# An antibody Fv against a BrnT family toxin

A tryptophan near the end of the chain, the only one in the sequence, marks one side of this site on a BrnT family toxin from the Rhizobium/Agrobacterium group. Beside it lie strands bearing exposed phenylalanines and charged side chains. The binder is an antibody Fv. All structures and effects described here are computed, from predicted complexes assessed at the interface, and none is measured.

Target sequence: MKITFDETKRAKTLRERQLDMAHLTIDFFEHATVFEARDDRFMAIGEFDGLAVTVIFKFLGTEAISVISFRRASRKERTWI

Starting antibody: VH: EVQLVESGGGLVQPGGSLRLSCAASGLIFSEYSMRWVRQAPGKGLEWVSLISSGGSALYADSVKGRFIISRHNSKNILYLQMNSLRAEDTAVYFCARFDFETMKFVWGQGTAVTVSA VL: DIQLTQSPSFLSASVGDRVTITCRASQGIPLVLAWYQQKPGRAPKLLIYAASTLQSGVPSRFSGSGSGTVFTLTISSLQPEDFATYYCQQYSRIRITFGQGTKLEIK

Modelled complex:
């Protein structure tokens, strides 16, 4: 599985949230709780560097994903870690 | 009330093909990922495939390359095209949907597929 | 994939007995586990979701508990209508998986 993202969004997320999409690994997704969401999106909820985080992604075919959003998990989302 | 109704099961020869349908009602079908799960006689449940709301598909290794999941969003129908069928594909096939509001699955009643010479 | 192993695979018990079925995951999972009851020729019926939440319309004699790698389904006083096969299911990953089942028969 390949992890992809938009470089402009990566830079903005890193600047504004101190979370770098490029540091997401397959291991994160293998241990995260994953739910389906609206609009062809999925949520991966887990721990990253000691922080509770939520990653919004979509599938690109059968072998890749595109990271859409990387943020701190909400209070409700933290109940699923 | 969400309802899922499978159809299209039957008796088929090894190497043959069959298309299953799942008619969905009581939901905004186009917003949800959909799954097929099967149960061989006397055995447990096995996930077969998922299709995202945008049409991306995932498959169990045992069916990859032989089965094709698809959907027709305006008709609220999920499909499973099963090709190159084998005896081990004999099962009751269920469609299922995860409800992200209630955090649980909704299941259909199943349709039986028998692959036998 | 997360493997789920149920124990016992087969159980014989009498009406009124307390019955416990165990589901062990190959790795720790969050409280994102369901229990189903299935009778021959029928679709699985949801009993418990989120490890311990009783589905609407399910008798209160059914309960679920557990965390990490070990989860249990308990029937506090077995009734004649409870003989069936029981399955656990994890849905914490995109690839959902099920236990192999526990067939419960009444003596």
């Amino acid at each position: 599985m390949k992890i992809t993202f938009d470089e402009t969004k990566r830079a903005k997320t890193l600047r504004e949230r101190q979370l770098d999409m490029a540091h997401l690994t397959i291991d994160f997704f293998e241990h995260a709780t994953v739910f389906e969401a609206r609009d062809d999106r999925f949520m991966a909820i887990g721990e990253f560097d000691g922080l509770a985080v939520t990653v919004i992604f979509k599938f690109l075919g059968t072998e890749a994903i595109s990271v859409i959003s990387f943020r701190r998990a909400s209070r409700k989302e933290r109940t699923w870690i | 009330e969400v309802q899922l109704v499978e159809s299209g099961g039957g008796l088929v020869q090894p190497g043959g093909s069959l298309r299953l349908s799942c008619a969905a009602s009581g939901l905004i079908f186009s917003e949800y990922s959909m799954r097929w799960v099967r149960q061989a006689p006397g055995k447990g449940l096995e996930w077969v495939s998922l299709i995202s709301s945008g049409g991306s598909a995932l498959y169990a290794d045992s069916v990859k390359g032989r089965f094709i999941i698809s959907r027709h969003n305006s008709k609220n129908i999920l499909y499973l095209q099963m090709n190159s069928l084998r005896a081990e594909d004999t099962a009751v096939y269920f469609c299922a949907r995860f409800d992200f509001e209630t955090m649980k699955f909704v299941w259909g009643q199943g349709t039986a597929v028998t692959v036998s010479a | 994939d997360i493997q789920l192993t149920q124990s016992p695979s087969f159980l014989s018990a009498s009406v009124g007995d307390r019955v416990t079925i165990t589901c062990r995951a190959s790795q720790g999972i969050p409280l994102v586990l369901a229990w189903y009851q299935q009778k021959p020729g029928r679709a699985p019926k949801l009993l418990i979701y989120a490890a311990s939440t009783l589905q609407s319309g399910v008798p209160s004699r059914f309960s679920g508990s557990g965390s990490g790698t070990v989860f249990t389904l308990t029937i506090s006083s077995l009734q004649p209508e409870d003989f069936a096969t029981y399955y656990c299911q994890q849905y914490s990953r995109i690839r959902i998986t099920f236990g192999q089942g526990t067939k419960l028969e009444i003596k």

Numbering runs sequentially along each chain. Antibody residues carry the prefix VH or VL, and all others belong to the target. Each design is made from, and compared with, the template, meaning the best design so far.

## VH F98V

VH Phe98, in CDR-H3, rests against Phe35 and Glu36. Variant F98V, assessed against the target, shows a predicted loss in affinity. No reliable pose emerges, but valine is probably too short to cover the strand as the ring does. The template is unchanged.

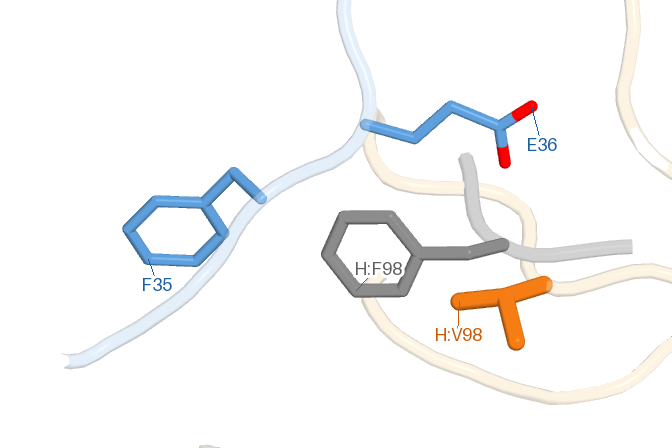
VH F98V beside Phe35 and Glu36, with the old side chain gray, the new one orange and target residues blue. The close-ups each come from a single predicted structure, whose polar contacts are dashed; a bond that most other predictions lack is treated as absent in the text.

## VH S52W and G54I

In CDR-H2, VH Ser52 hydrogen-bonds to Asp40 and touches Phe42, while the backbone of VH Gly54 also bonds to Asp40. The model suggests that S52W with G54I leaves affinity far lower than before. The pose is uncertain. Bulky side chains may crowd this tight polar turn, though neither mutation can be blamed alone. Both are dropped.

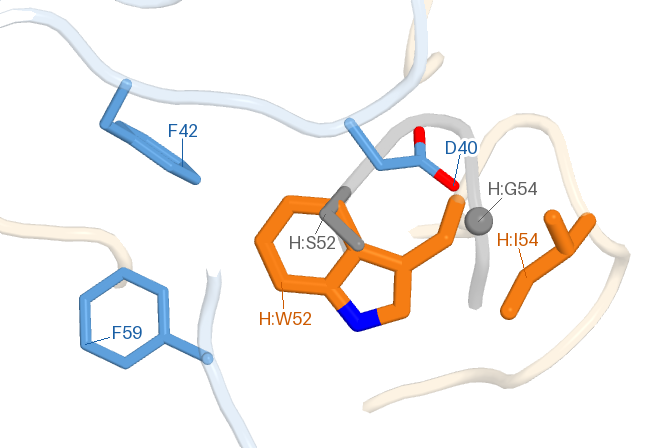
VH S52W and G54I with Asp40, Phe42 and Phe59.

## VL S92M

VL Ser92, in CDR-L3, makes a backbone-to-backbone hydrogen bond with Val34. For S92M, the prediction is that binding holds steady. Methionine keeps the bond and leans on Thr33, a contact that apparently adds little. The template retains serine.

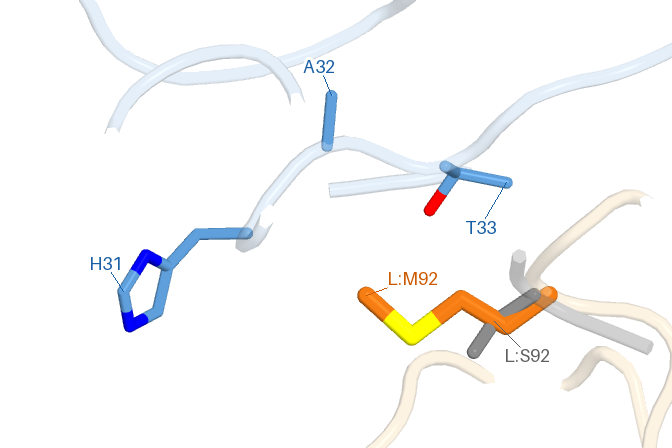
VL S92M near His31, Ala32 and Thr33.

## VH R35K

VH Arg35 forms a salt bridge with Glu36. The computed effect of R35K on binding is detrimental, and the complex cannot be placed with confidence. Lysine preserves the charge, so the reach and flat hydrogen-bonding group of arginine probably matter. Arginine stays.

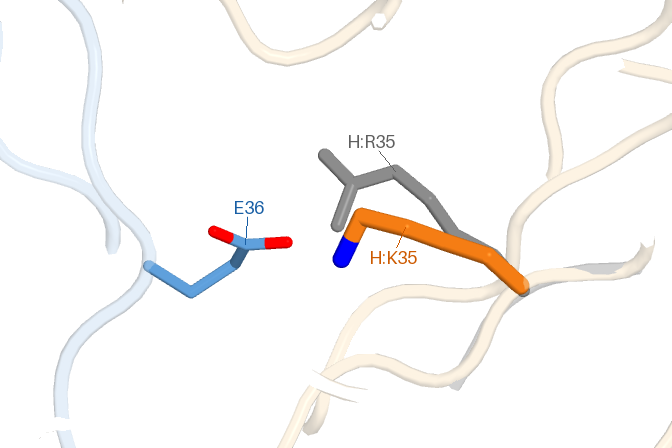
VH R35K and Glu36, with the variant laid onto the earlier design's pose.

## VL S92D

Aspartate now replaces VL Ser92, the backbone partner of Val34. If S92D is applied, binding is expected to go down. Aspartate only grazes Val34, and the pose shifts: VH Glu31 loses its salt bridge to Arg38, while new hydrogen bonds form to Asp39, Asp40 and Lys76. A carboxylate may be costly to bury against the strand's edge. The mutation is discarded.

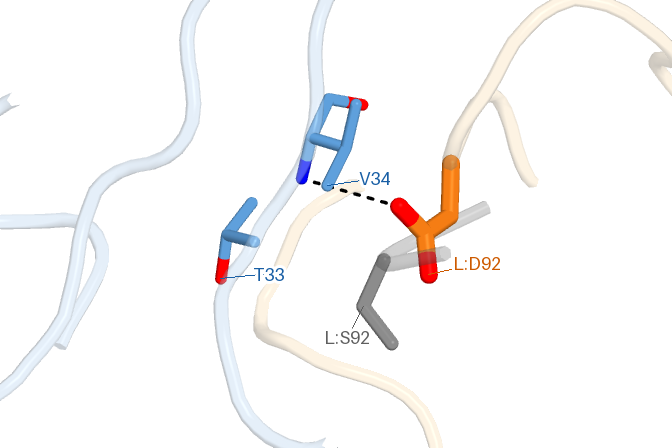
VL S92D beside Thr33 and Val34.

## VH S52R and F98I

These mutations replace VH Ser52, which meets Asp40 and Phe42, and VH Phe98, which covers Phe35 and Glu36. The variant is predicted to bind far less tightly than the template. It has no dependable pose. Crowding in CDR-H2 and loss of the ring are both plausible causes, and neither mutation is kept.

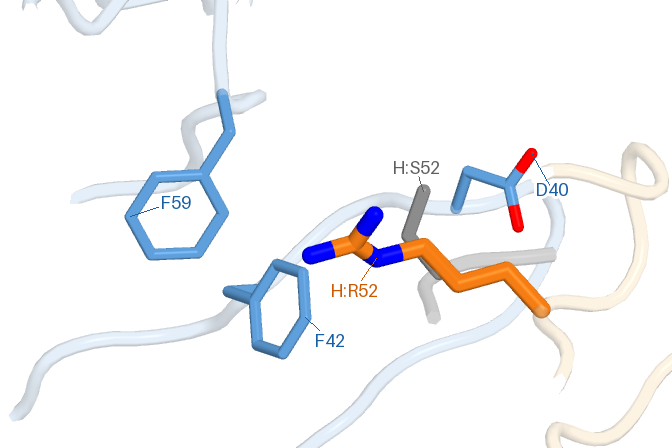
VH S52R with Asp40, Phe42 and Phe59.

## VL S92T

Threonine adds a methyl group to VL Ser92, opposite Val34. Variant S92T shows essentially no change in computed affinity. The backbone bond survives, suggesting that there is room for a branched, neutral side chain but no reward for it. The template stands.

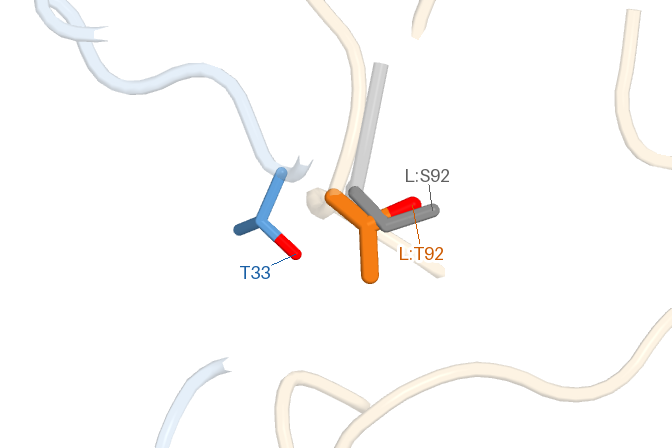
VL S92T next to Thr33.

## VH E31I

VH Glu31, in CDR-H1, lies along Arg38 and pairs with its charge. The model suggests that E31I leaves affinity about where it was. Isoleucine merely brushes Ala37, Arg38 and Asp39. The salt bridge thus seems dispensable, perhaps because water competes for it. Glutamate remains in the template.

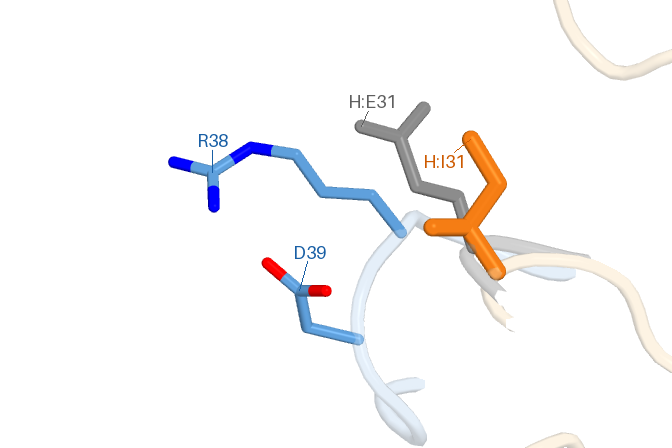
VH E31I near Arg38 and Asp39.

## VL S92A

Alanine removes the hydroxyl of VL Ser92, whose main chain bonds to Val34. For S92A, the prediction is that binding improves. That bond persists, VL Arg93 gains a hydrogen bond to the His31 backbone, and VH Ser53 bonds further with Asp40. Shedding an unused hydroxyl may help the loop settle, although the local contacts do not fully explain the gain. This design becomes the template.

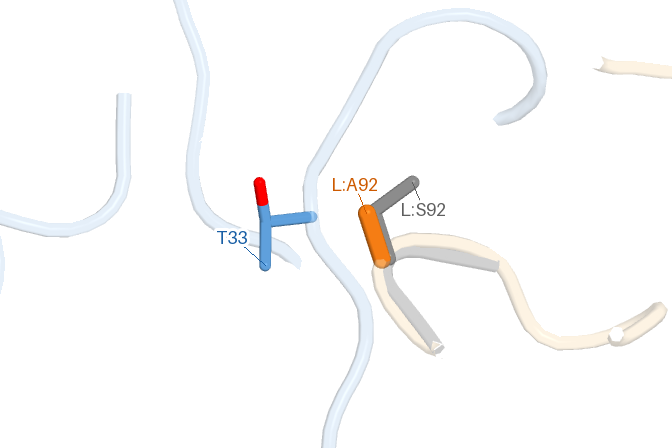
VL S92A next to Thr33.

## VH L58D

VH Leu58, in CDR-H2, sits against Phe59. The modelled effect of L58D on binding is detrimental. Aspartate finds no lasting partner, the pose moves, and VH contacts with Phe42 and Arg38 are lost. A short, charged group is probably a poor neighbor for the aromatic ring. Leucine is retained.

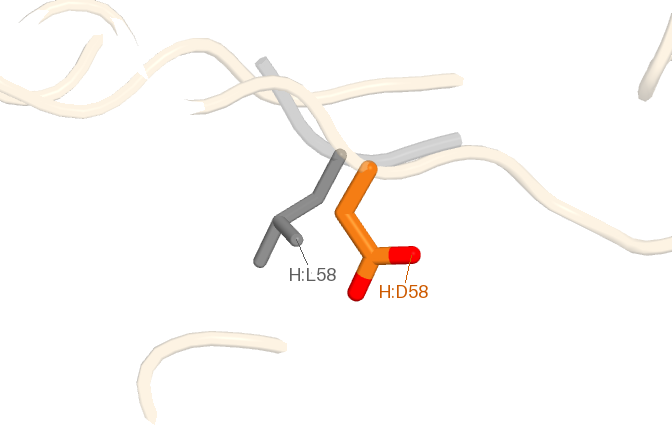
VH L58D, with the old binder laid onto the new pose and no target residue close enough to draw.

## VH L58F and VL R93K

VH Leu58 touches Phe59, while VL Arg93 lies against His31 and bonds to the backbone of Glu30, His31 and Ala32. If L58F and R93K are applied together, binding is predicted to go up. VH Phe58 still meets Phe59, and VL Lys93 keeps the bonds to Glu30 and Ala32. Elsewhere, VH Phe100 moves onto Phe35, Met43 and Trp80, and VH Ser53 gives up bonds to Asp40. The added nonpolar packing may account for the gain, but this design cannot separate the two mutations. Both enter the template.

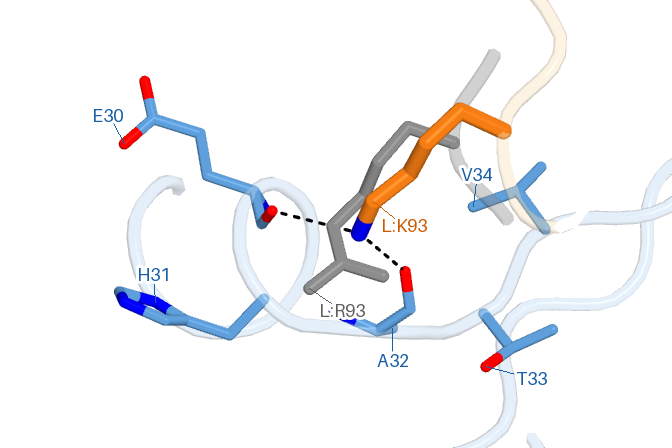
VL R93K beside the target stretch from Glu30 to Val34.

## VH F98L

Leucine is tried in place of VH Phe98, over Phe35 and Glu36. The F98L variant is expected to bind far less tightly than the template. Leucine reaches Phe35 but not Glu36, and VH Phe100 leaves Phe35, Met43 and Trp80. Together with the valine result, this suggests that the broad ring does something aliphatic groups cannot, perhaps including bracing the loop. Phenylalanine stays.

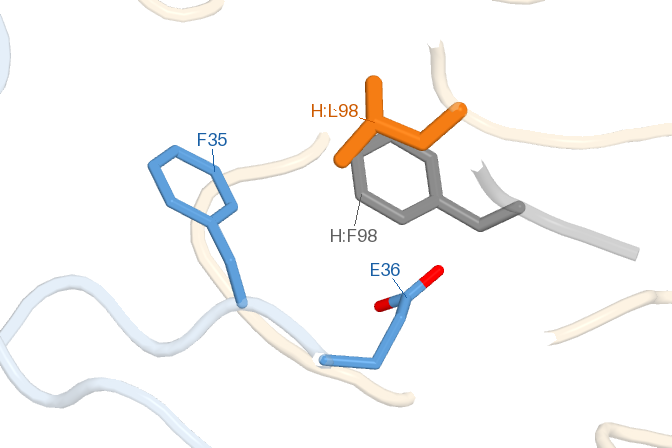
VH F98L with Phe35 and Glu36.

## VH F58L

This mutation returns VH Phe58, which contacts Phe59, to leucine. Variant F58L shows no clear change in predicted affinity. Leucine also covers Phe59, so either large hydrophobic group seems to serve, and the earlier paired gain probably owes more to VL R93K. The template keeps phenylalanine.

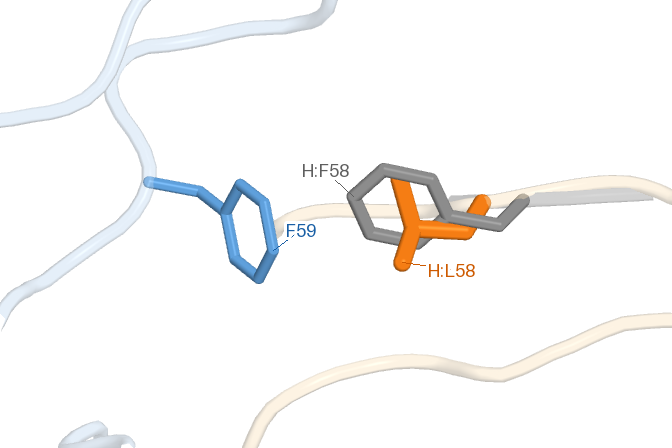
VH F58L against Phe59.

## VH S56I

In the current template, VH Ser56 only skims Phe59 and Gly61. The model suggests that S56I leaves affinity higher than before. Isoleucine packs against both, probably filling the space that a glycine, having no side chain, leaves open beside the ring. The mutation is carried forward.

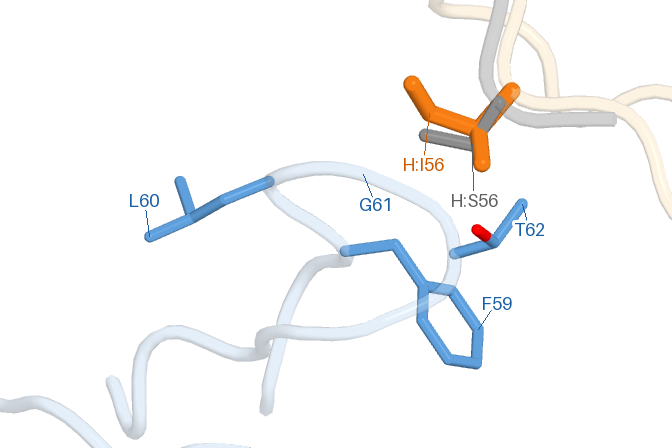
VH S56I with Phe59, Leu60, Gly61 and Thr62.

## VH I56S and VL V32L

VH Ile56 covers Phe59 and Gly61, and VL Val32, in CDR-L1, touches Phe35 and Trp80. For I56S with V32L, the prediction is that binding deteriorates. Serine again makes only glancing contact, leucine keeps valine's partners, and VH Phe100 slips from Phe35 toward Ala37 and Arg38. Undoing the isoleucine could explain the loss, leaving the effect of V32L unclear. Neither is adopted.

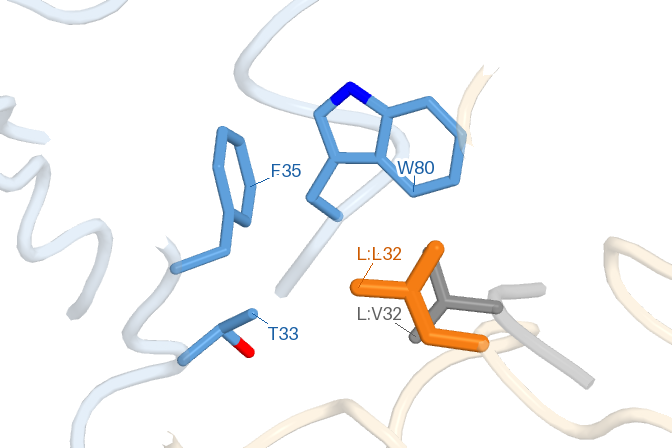
VL V32L with Thr33, Phe35 and Trp80.

## VH F58G

VH Phe58 now touches both Phe59 and Thr62. The computed effect of F58G on binding is strongly detrimental. Glycine makes no stable contact, VH Ile56 loses Gly61, and VL Leu-sized packing from Ile94 on Phe59 disappears. The missing side chain appears to support a cluster built from both chains. The template is unchanged.

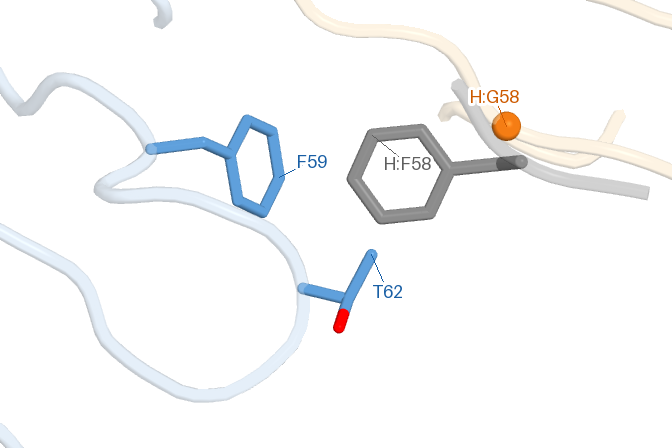
VH F58G near Phe59 and Thr62.

## VH F58N and VL V32I

VH Phe58 meets Phe59 and Thr62, while VL Val32 meets Phe35 and Trp80. If F58N and V32I are applied, binding is expected to fall sharply. Asparagine has no consistent partner, and in a shifted pose isoleucine lies along Thr33, Val34 and Phe35, away from Trp80. The loss fits a need for hydrophobic bulk at VH position 58, though V32I may contribute. Both are dropped.

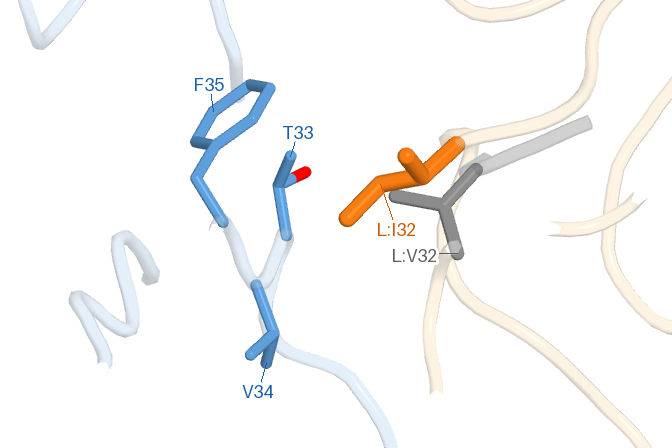
VL V32I with Thr33, Val34 and Phe35, the old binder laid onto the new pose.

## VH F100L and VL I94L

VH Phe100 rests on Phe35, Met43 and Trp80, and VL Ile94 on Phe42 and Phe59. The variant with F100L and I94L is predicted to bind more tightly than the template. Each leucine keeps those partners; VH Leu100 adds Ala37, and VL Leu94 adds Val34, Phe35 and Glu36. A closer fit along the strand is the likely reason, although the credit cannot be divided. Both are kept.

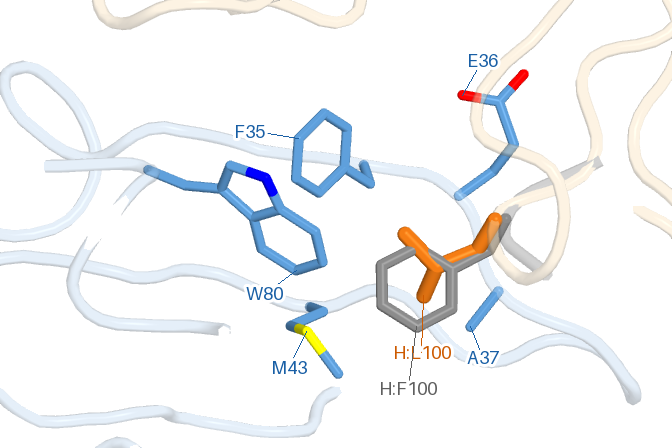
VH F100L with Phe35, Glu36, Ala37, Met43 and Trp80.

## The resulting antibody

The best design carries VH S56I, L58F and F100L, and VL S92A, R93K and I94L. Its interface is modelled with confidence, and its predicted binding is far better than that of the starting antibody.

Final sequence: VH: EVQLVESGGGLVQPGGSLRLSCAASGLIFSEYSMRWVRQAPGKGLEWVSLISSGGIAFYADSVKGRFIISRHNSKNILYLQMNSLRAEDTAVYFCARFDLETMKFVWGQGTAVTVSA VL: DIQLTQSPSFLSASVGDRVTITCRASQGIPLVLAWYQQKPGRAPKLLIYAASTLQSGVPSRFSGSGSGTVFTLTISSLQPEDFATYYCQQYAKLRITFGQGTKLEIK

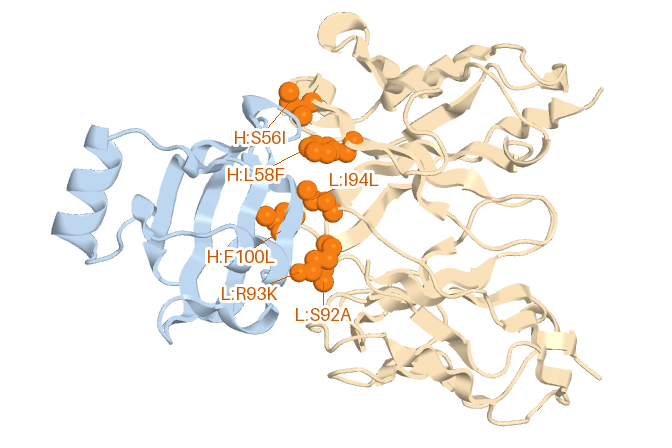
The final complex, with the target pale blue, the binder pale orange and side chains that differ from the start shown as orange spheres.

## What the target asks of a binder

The predictions favor close nonpolar cover of two patches. Around Phe35, Met43 and Trp80, they favor an aromatic ring at VH 98, accompanied by VH Leu100, VH Met103 and VL Val32. Around Phe42, Phe59 and Gly61, they favor phenylalanine or leucine at VH 58 and isoleucine at VH 56, with VL Leu94 spanning the two patches.

The preferred polar contacts are specific: arginine at VH 35 for Glu36, small residues at VH 52 and 54 beside Asp40, and VL Lys93 facing the backbone of Glu30 and Ala32. VL 92 binds Val34 through its main chain and does best as alanine, while the charge at VH 31 appears optional.

The predictions argue against aliphatic replacements for VH Phe98, lysine at VH 35, glycine or small polar residues at VH 58, aspartate at VL 92 and, less certainly, added bulk next to Asp40.